# Antibody variants against a sigma factor 70 region 4 domain protein

A surface that mixes acidic and basic groups with exposed backbone and hydrophobic side chains poses a chemical problem: a binder has to cover the greasy parts while replacing the water it strips from the polar ones. Here that surface belonged to an RNA polymerase sigma factor 70 region 4 type 2 domain-containing protein from a Candidatus Woesearchaeota archaeon.

Target sequence: MMESESAKIISWFNGLSKEHKLQLVSYFIDELKRLHEVTEQEILGKKEAAIPAGIFDSDTLSSLEAIVKYLKETQKLRFAKIAKLLNRSSKTIWATYHNAVKKMPSSFGFVSSNILIPVSAFSNRSFSTLESLVGFIKDLDYSNHEVALMLRLDDSTIWTIYDRVKRKRGMKH

Starting antibody Fv: VH: QVQLVQSGAEVKKPGASVKVSCKAFGYIDINYKTHWVRQAPGQGLEWVGWIALATGDTNYAQKFQGRVTMTRDTSISTAYMELSRLRSDDTAVYYCARREFGEGLREIWGQGTMVTVSS VL: DIQMTQSPSSVSASVGDRVTIACRASESVIDELNWYQQRPGKAPQLLIYAADDLASGVPSRFSGSGSGTDFTLTINSLQPEDFATYYCQQYGYNPRTFGGGTKLEIK

Predicted complex (target, then binder):
Amino acid sequence: MMESESAKIISWFNGLSKEHKLQLVSYFIDELKRLHEVTEQEILGKKEAAIPAGIFDSDTLSSLEAIVKYLKETQKLRFAKIAKLLNRSSKTIWATYHNAVKKMPSSFGFVSSNILIPVSAFSNRSFSTLESLVGFIKDLDYSNHEVALMLRLDDSTIWTIYDRVKRKRGMKH
Amino acid sequence: QVQLVQSGAEVKKPGASVKVSCKAFGYIDINYKTHWVRQAPGQGLEWVGWIALATGDTNYAQKFQGRVTMTRDTSISTAYMELSRLRSDDTAVYYCARREFGEGLREIWGQGTMVTVSS
Amino acid sequence: DIQMTQSPSSVSASVGDRVTIACRASESVIDELNWYQQRPGKAPQLLIYAADDLASGVPSRFSGSGSGTDFTLTINSLQPEDFATYYCQQYGYNPRTFGGGTKLEIK
């Protein structure tokens, strides 16, 4: 999540003339295409949904259950969209949501979070949901102990999961 | 490629405060922490703390608790460390550091800011 | 706070030598240990993270090993640019603490 820095940039941009807005946007689009070899569609595509790490502070829901429930109830996404974003079948997503609601009937309330995880972090099916979650957070320079507290798991469990992630990435043999 | 540029050297008297800045040039991921590490002349490295730029959350070494304040201004990609009630053993080079992803993991360090505390 | 004890405090070696530097933590940090290189007048540079993982751009002559409380940095076939001070740092617990350093000098 970008708390207020995006708002400051937007305010400055909104103060420009229409002509200057168009020139600036055209320049940035061209530079992003050149520097990162991305298409204009990718640049103009939807801001990706993100998952606050705080939804995982529970031993009630699995990681995938928490993600699907959050995307459905808080982000108001359709099951077909969630399935596409997570690279999973619509049947799996529906069943996962149904199980999540059985385990936790109430919606997520206020979720305090220091970390926002892009939904695309969970789309690579070579990694389990928990592996993707642990891999992302550990990459952000958090200790095993800090991640264990966030996810309500043991330090050794975090080490084991991250070790598996590194092996799958080819960073360790 | 990201570069971290720190504010210039400072000379302070005991009891004063100092505020060091660390500005990032290039793309940064604000979810990453900015660490502050100091090194007294001829001595080893000492971790002061970190700040998460996205949230403003901090973690300070207990030695500095009550005297250090870390802040940030995400609109200009800048982290700050302020140390108050300075004493002569606070004389050190103060570094900021951040993680960078490219083709693997590395850290980017600022050039350091010399803070001299003398009467 | 976890105390990090580095040994030796200094070592003299020649280009082409193999050097081993030890680091001991007062409590287990599992594998959450960094190794840094610092050349005189320069900021530290990360060499090794997670005890044995090479940071981006670090030559393969550097390697790390160990887990728990006992860790080792090994430099194979020293090059002129390797004469520097080396620090271990644990990051399993806050405050993140450094070892006292090992100065590697040309013989």

All structures and all shifts in binding were computed predictions, and none was checked by experiment. HC and LC mark the antibody's heavy and light chains, each numbered sequentially. Every trial was compared with the parent, the best design up to that point.

## Trial 1: LC E to T at position 32

LC E32, in CDR-L1, formed a salt bridge with target K138, lay against target S143 and N144, and hydrogen-bonded to the latter's backbone and side chain. The swap to T was predicted to bind worse, and the parent was kept. The variant could not be placed reliably on the target, but a short, neutral side chain would presumably forfeit the salt bridge.

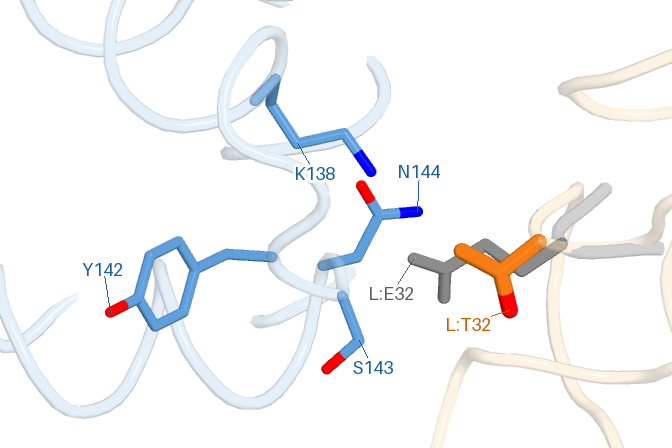
LC E to T at position 32, with the old side chain in gray, the new one in orange, and target K138, Y142, S143 and N144 in blue. Each close-up shows one of several predicted models, with close polar atoms joined by dashes; the description keeps to bonds found in a majority of the models.

## Trial 2: LC I to S at position 30

LC I30, also in CDR-L1, rested against target W159. With S in its place the design ranked about the same, so the parent stayed. The serine only grazed target N144 and W159, suggesting that the hydrophobic contact had contributed little.

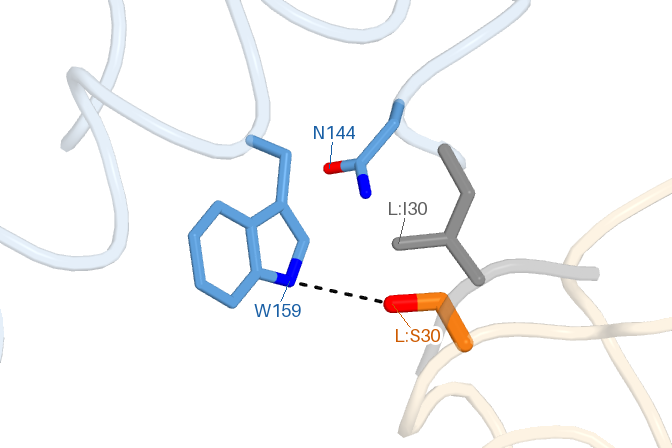
LC I to S at position 30, beside target N144 and W159.

## Trial 3: LC D to E at position 52

LC D52, in CDR-L2, made marginal contact with target K172. Lengthening it to E left predicted affinity essentially unchanged, and the swap was not adopted. The glutamate found no consistent partner, so extra reach apparently offered nothing here.

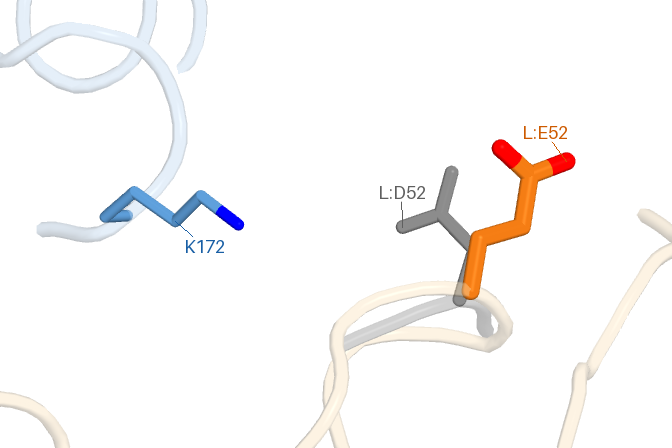
LC D to E at position 52, with target K172.

## Trial 4: HC Y to Q at position 32

HC Y32, in CDR-H1, leaned on target L140. The Q variant was predicted to bind better and became the parent. Glutamine preserved that contact and added a hydrogen bond to the backbone of target D139. A slender, flexible polar side chain may have fitted beside this backbone more easily than a ring, whatever the bond itself contributed.

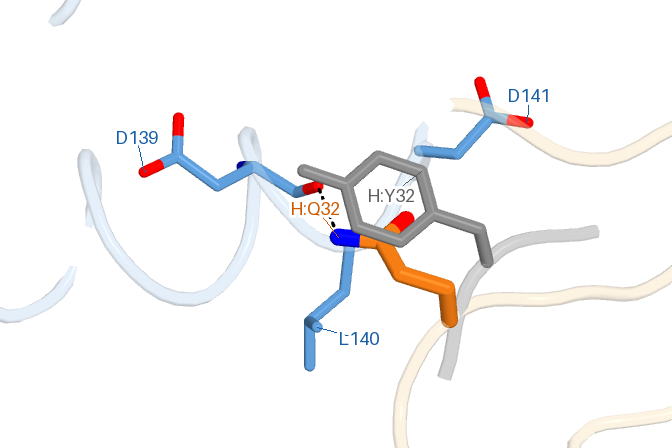
HC Y to Q at position 32, with target D139, L140 and D141.

## Trial 5: HC N to Q at position 31

The neighboring HC N31 also touched target L140. Predicted affinity increased with Q, which was carried forward. The new residue contacted target L116 as well as L140 and hydrogen-bonded to the L116 backbone, probably because the added methylene brought its amide within reach of that strand. Elsewhere, HC T55 gained contact with target N114, while LC I30 lost contact with target D155 and LC E32 lost its bond to the target N144 side chain.

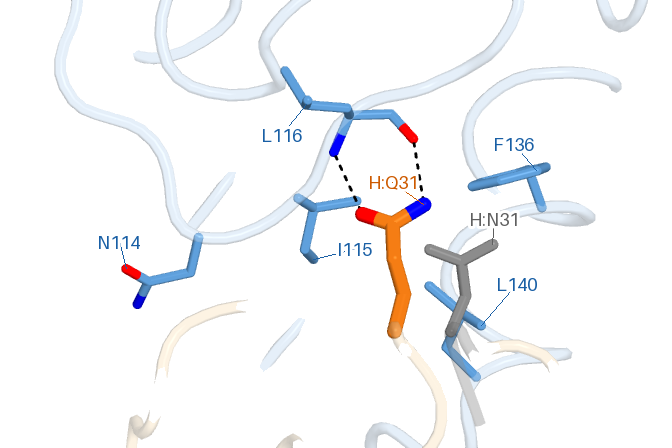
HC N to Q at position 31, among target N114, I115, L116, F136 and L140.

## Trial 6: HC K to Y at position 33

HC K33, in CDR-H1, lay along target D141 and Y142, hydrogen-bonded to the D141 backbone and formed a salt bridge with target E146. The Y variant ranked far lower and was dropped. No dependable model of its complex emerged. A rigid, uncharged ring was likely a poor substitute for a flexible cation beside these acids.

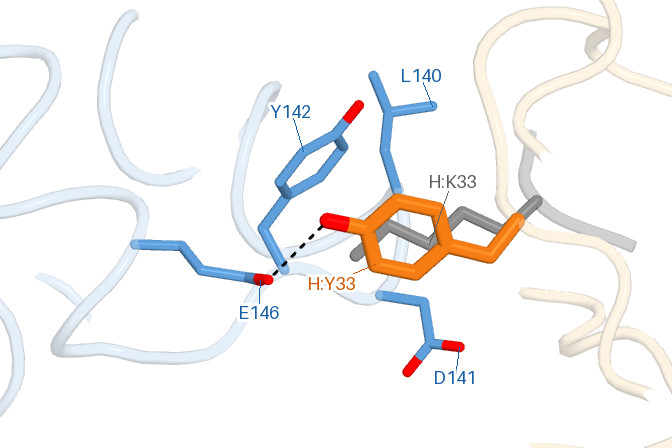
HC K to Y at position 33, with target L140, D141, Y142 and E146.

## Trial 7: HC K to R at position 33 and HC A to I at position 52

HC K33 still engaged target D141, Y142 and E146, whereas HC A52, in CDR-H2, had no regular partner. The double swap ranked higher and became the parent. HC R33 retained the backbone hydrogen bond, the salt bridge and the contact with target Y142, which HC I52 just brushed. Arginine's broader charged group or isoleucine's added bulk might have helped, but the similar contacts did not explain the gain, and neither swap was tested alone.

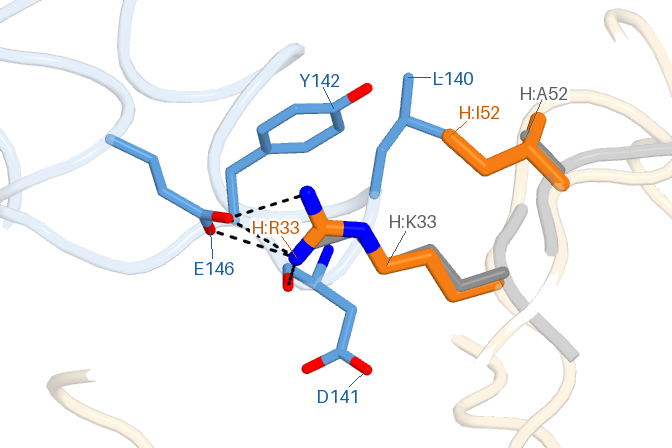
HC K to R at position 33 and A to I at position 52, with target D141, Y142 and E146.

## Trial 8: LC I to Q at position 30

In this parent, LC I30 touched target D155 and W159. The Q variant was predicted to bind about equally well and was not retained. It hydrogen-bonded to target N144 instead, while HC F101 lost contact with target R169 and M171. Together with the serine result, this suggested a tolerant position.

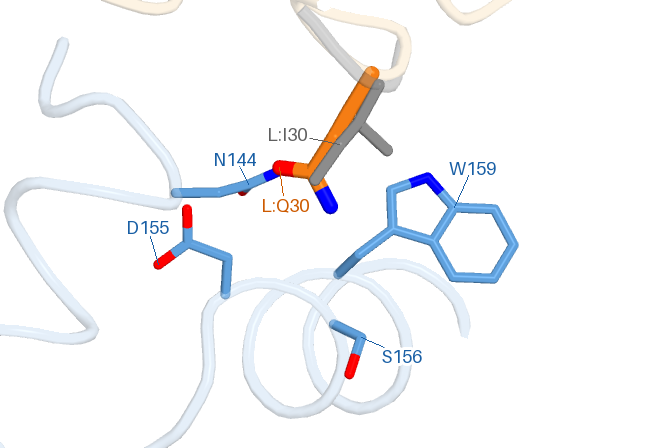
LC I to Q at position 30, near target N144, D155, S156 and W159.

## Trial 9: HC F to G at position 101 and LC R to E at position 96

HC F101, in CDR-H3, sat against target D139, R169 and M171. LC R96, in CDR-L3, held target D141 through a salt bridge and a bond to its backbone. Predicted affinity held roughly steady after both swaps, and the parent remained. HC G101 scarcely reached target D139, and LC E96 had no lasting contact. However, the HC G102 backbone now hydrogen-bonded to target D139 and HC R33 settled against target D141, which may have offset the losses.

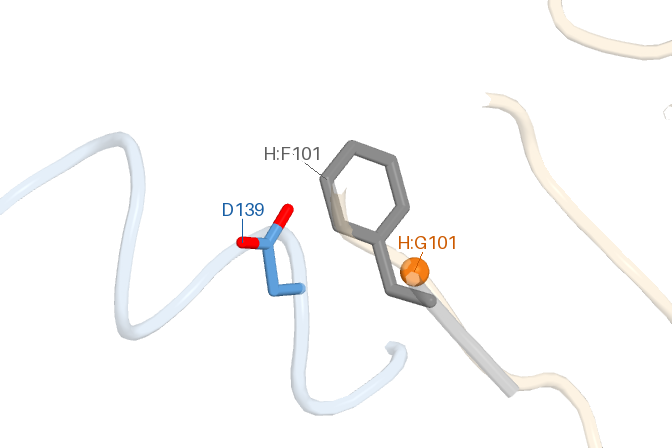
HC F to G at position 101 beside target D139, with the old binder superimposed on the new pose.

## Trial 10: LC E to R at position 32

LC E32 still paired with target K138 and contacted target S143 and N144. Predicted affinity decreased sharply with R, so E was kept. The bound arrangement was too uncertain to interpret, but repulsion from target K138 would fit the pattern: removing the negative charge was unfavorable, and reversing it appeared more so.

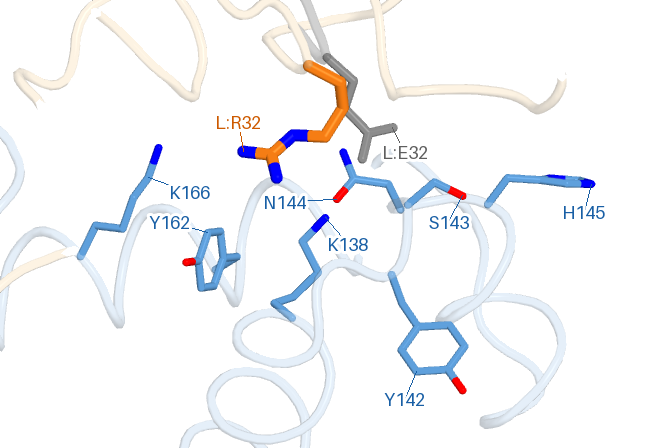
LC E to R at position 32, with target residues including K138, N144, Y162 and K166.

## Trial 11: HC Q to K at position 32 and LC Y to V at position 49

HC Q32 touched target L140 and bonded to the target D139 backbone, while the framework residue LC Y49 skimmed target M171. The pair of swaps ranked about level with the parent and was set aside. HC K32 kept only the L140 contact, and LC V49 had no stable partner. HC R99 also lost its hold on target D141, including a salt bridge, and HC F101 parted from target R169. The contacts left the tie unexplained, though it hinted that the backbone bond was dispensable.

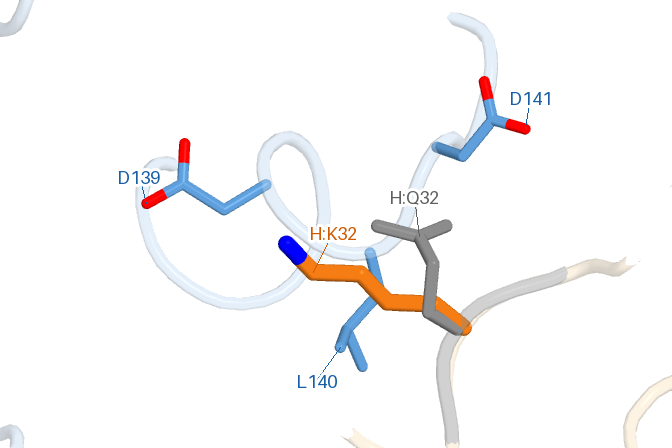
HC Q to K at position 32, with target D139, L140 and D141.

## Trial 12: HC R to G at position 33 and LC Y to R at position 93

HC R33 engaged target D141, Y142 and E146, and LC Y93, in CDR-L3, rested on target H145. The variant was predicted to bind far worse and was discarded. HC G33 merely grazed target L140, while LC R93 stayed against target H145 and added a salt bridge to target D155. HC W50 came against target Y142, but HC F101 lost target R169 and LC G92 lost its bond to target S143. Removal of the cation at HC position 33 was a plausible cause, given trial 6, although the swaps were not separated.

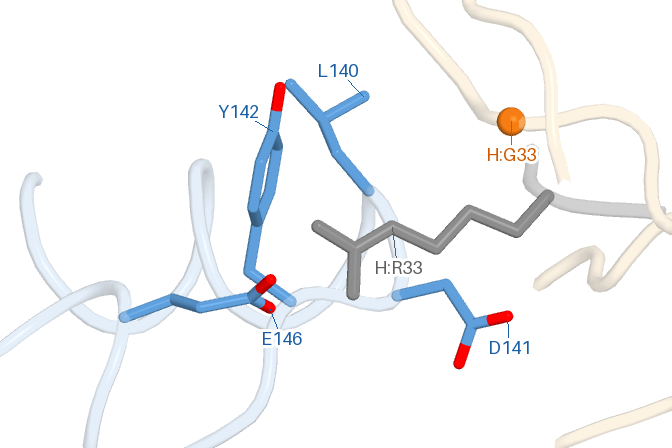
HC R to G at position 33, with target L140, D141, Y142 and E146.

## Trial 13: LC G to Y at position 92 and LC N to S at position 94

In CDR-L3, the LC G92 backbone hydrogen-bonded to target S143, and LC N94 bonded to target E146. This variant ranked lower, leaving the parent in place. Both bonds disappeared, although LC Y92 lay against target H145 and hydrogen-bonded to it and to target D155. LC Y93 lost target H145, and HC F101 lost target R169 and M171. The new ring may have displaced its neighbor, serine may have been too short, or both.

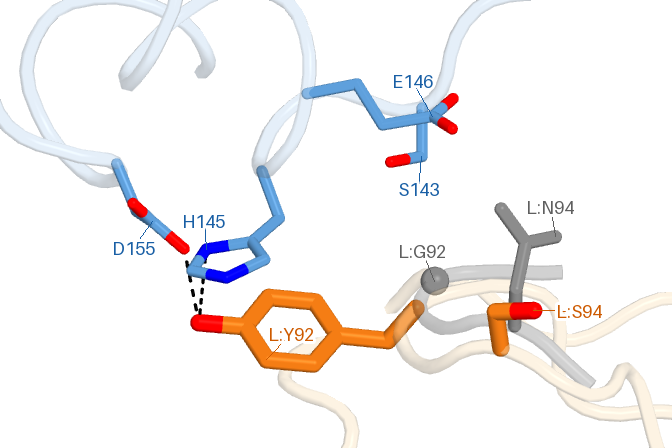
LC G to Y at position 92 and N to S at position 94, with target S143, H145, E146 and D155.

## Trial 14: HC Q to M at position 31 and HC D to Q at position 57

HC Q31 contacted target L116 and L140 and bonded to the L116 backbone, while HC D57, in CDR-H2, hardly met target N114. Predicted affinity decreased, and neither swap was kept. HC M31 touched target L116, F136 and L140 but made no backbone bond. HC Q57 lay against target N114 and hydrogen-bonded to it, and HC R33 gained packing against target D141. Loss of the backbone bond might have outweighed these additions, but either swap could have been responsible.

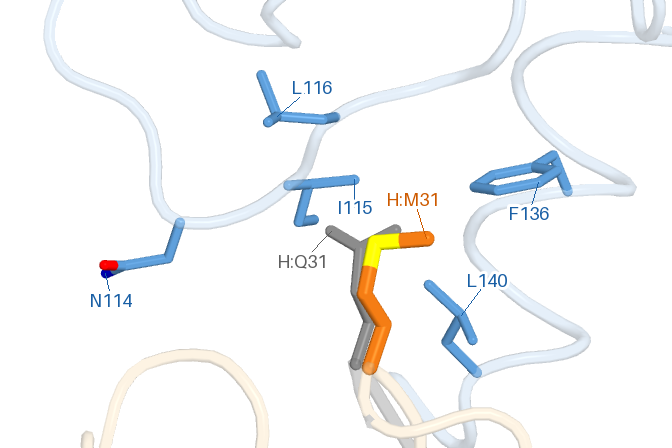
HC Q to M at position 31, among target N114, I115, L116, F136 and L140.

## The final design and what the predictions favored

The best design came from trial 7 and ranked far higher than the start, with a confidently modelled interface. Its swaps were all in the HC: N to Q at position 31, Y to Q at position 32, K to R at position 33 and A to I at position 52.

Final sequence: VH: QVQLVQSGAEVKKPGASVKVSCKAFGYIDIQQRTHWVRQAPGQGLEWVGWIILATGDTNYAQKFQGRVTMTRDTSISTAYMELSRLRSDDTAVYYCARREFGEGLREIWGQGTMVTVSS VL: DIQMTQSPSSVSASVGDRVTIACRASESVIDELNWYQQRPGKAPQLLIYAADDLASGVPSRFSGSGSGTDFTLTINSLQPEDFATYYCQQYGYNPRTFGGGTKLEIK

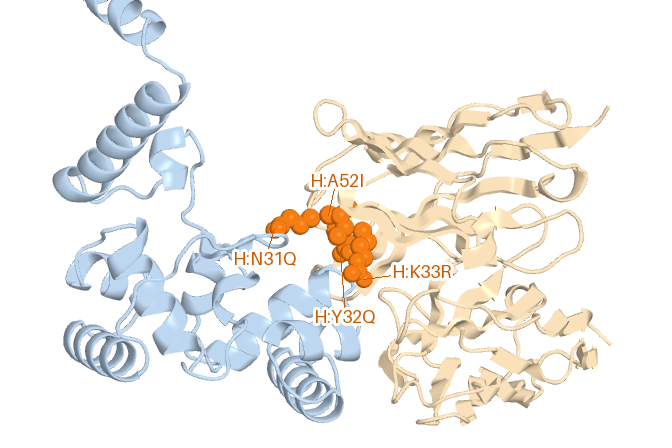
The whole final complex, with the target in pale blue, the binder in pale orange and side chains that differ from the start as orange spheres.

The predictions favored complementary charges along target K138 to E146: an acid at LC position 32 facing K138, and a long cation at HC position 33 reaching E146 and the D141 backbone. R ranked best there, in company with HC I52. They also favored Q at HC position 31, long enough to bond to the target L116 backbone, and a flexible polar residue at HC position 32 against target L140. LC G92 and N94 were best left as a pair.

LC position 30 tolerated polar replacements, LC position 52 accepted either acid, and HC F101 and LC R96 could be replaced together at little predicted cost. The changes to avoid were removing or reversing the charge at LC position 32, putting a ring or probably glycine at HC position 33, and combinations that traded the hydrogen bonds of HC Q31, or of LC G92 and N94, for other contacts.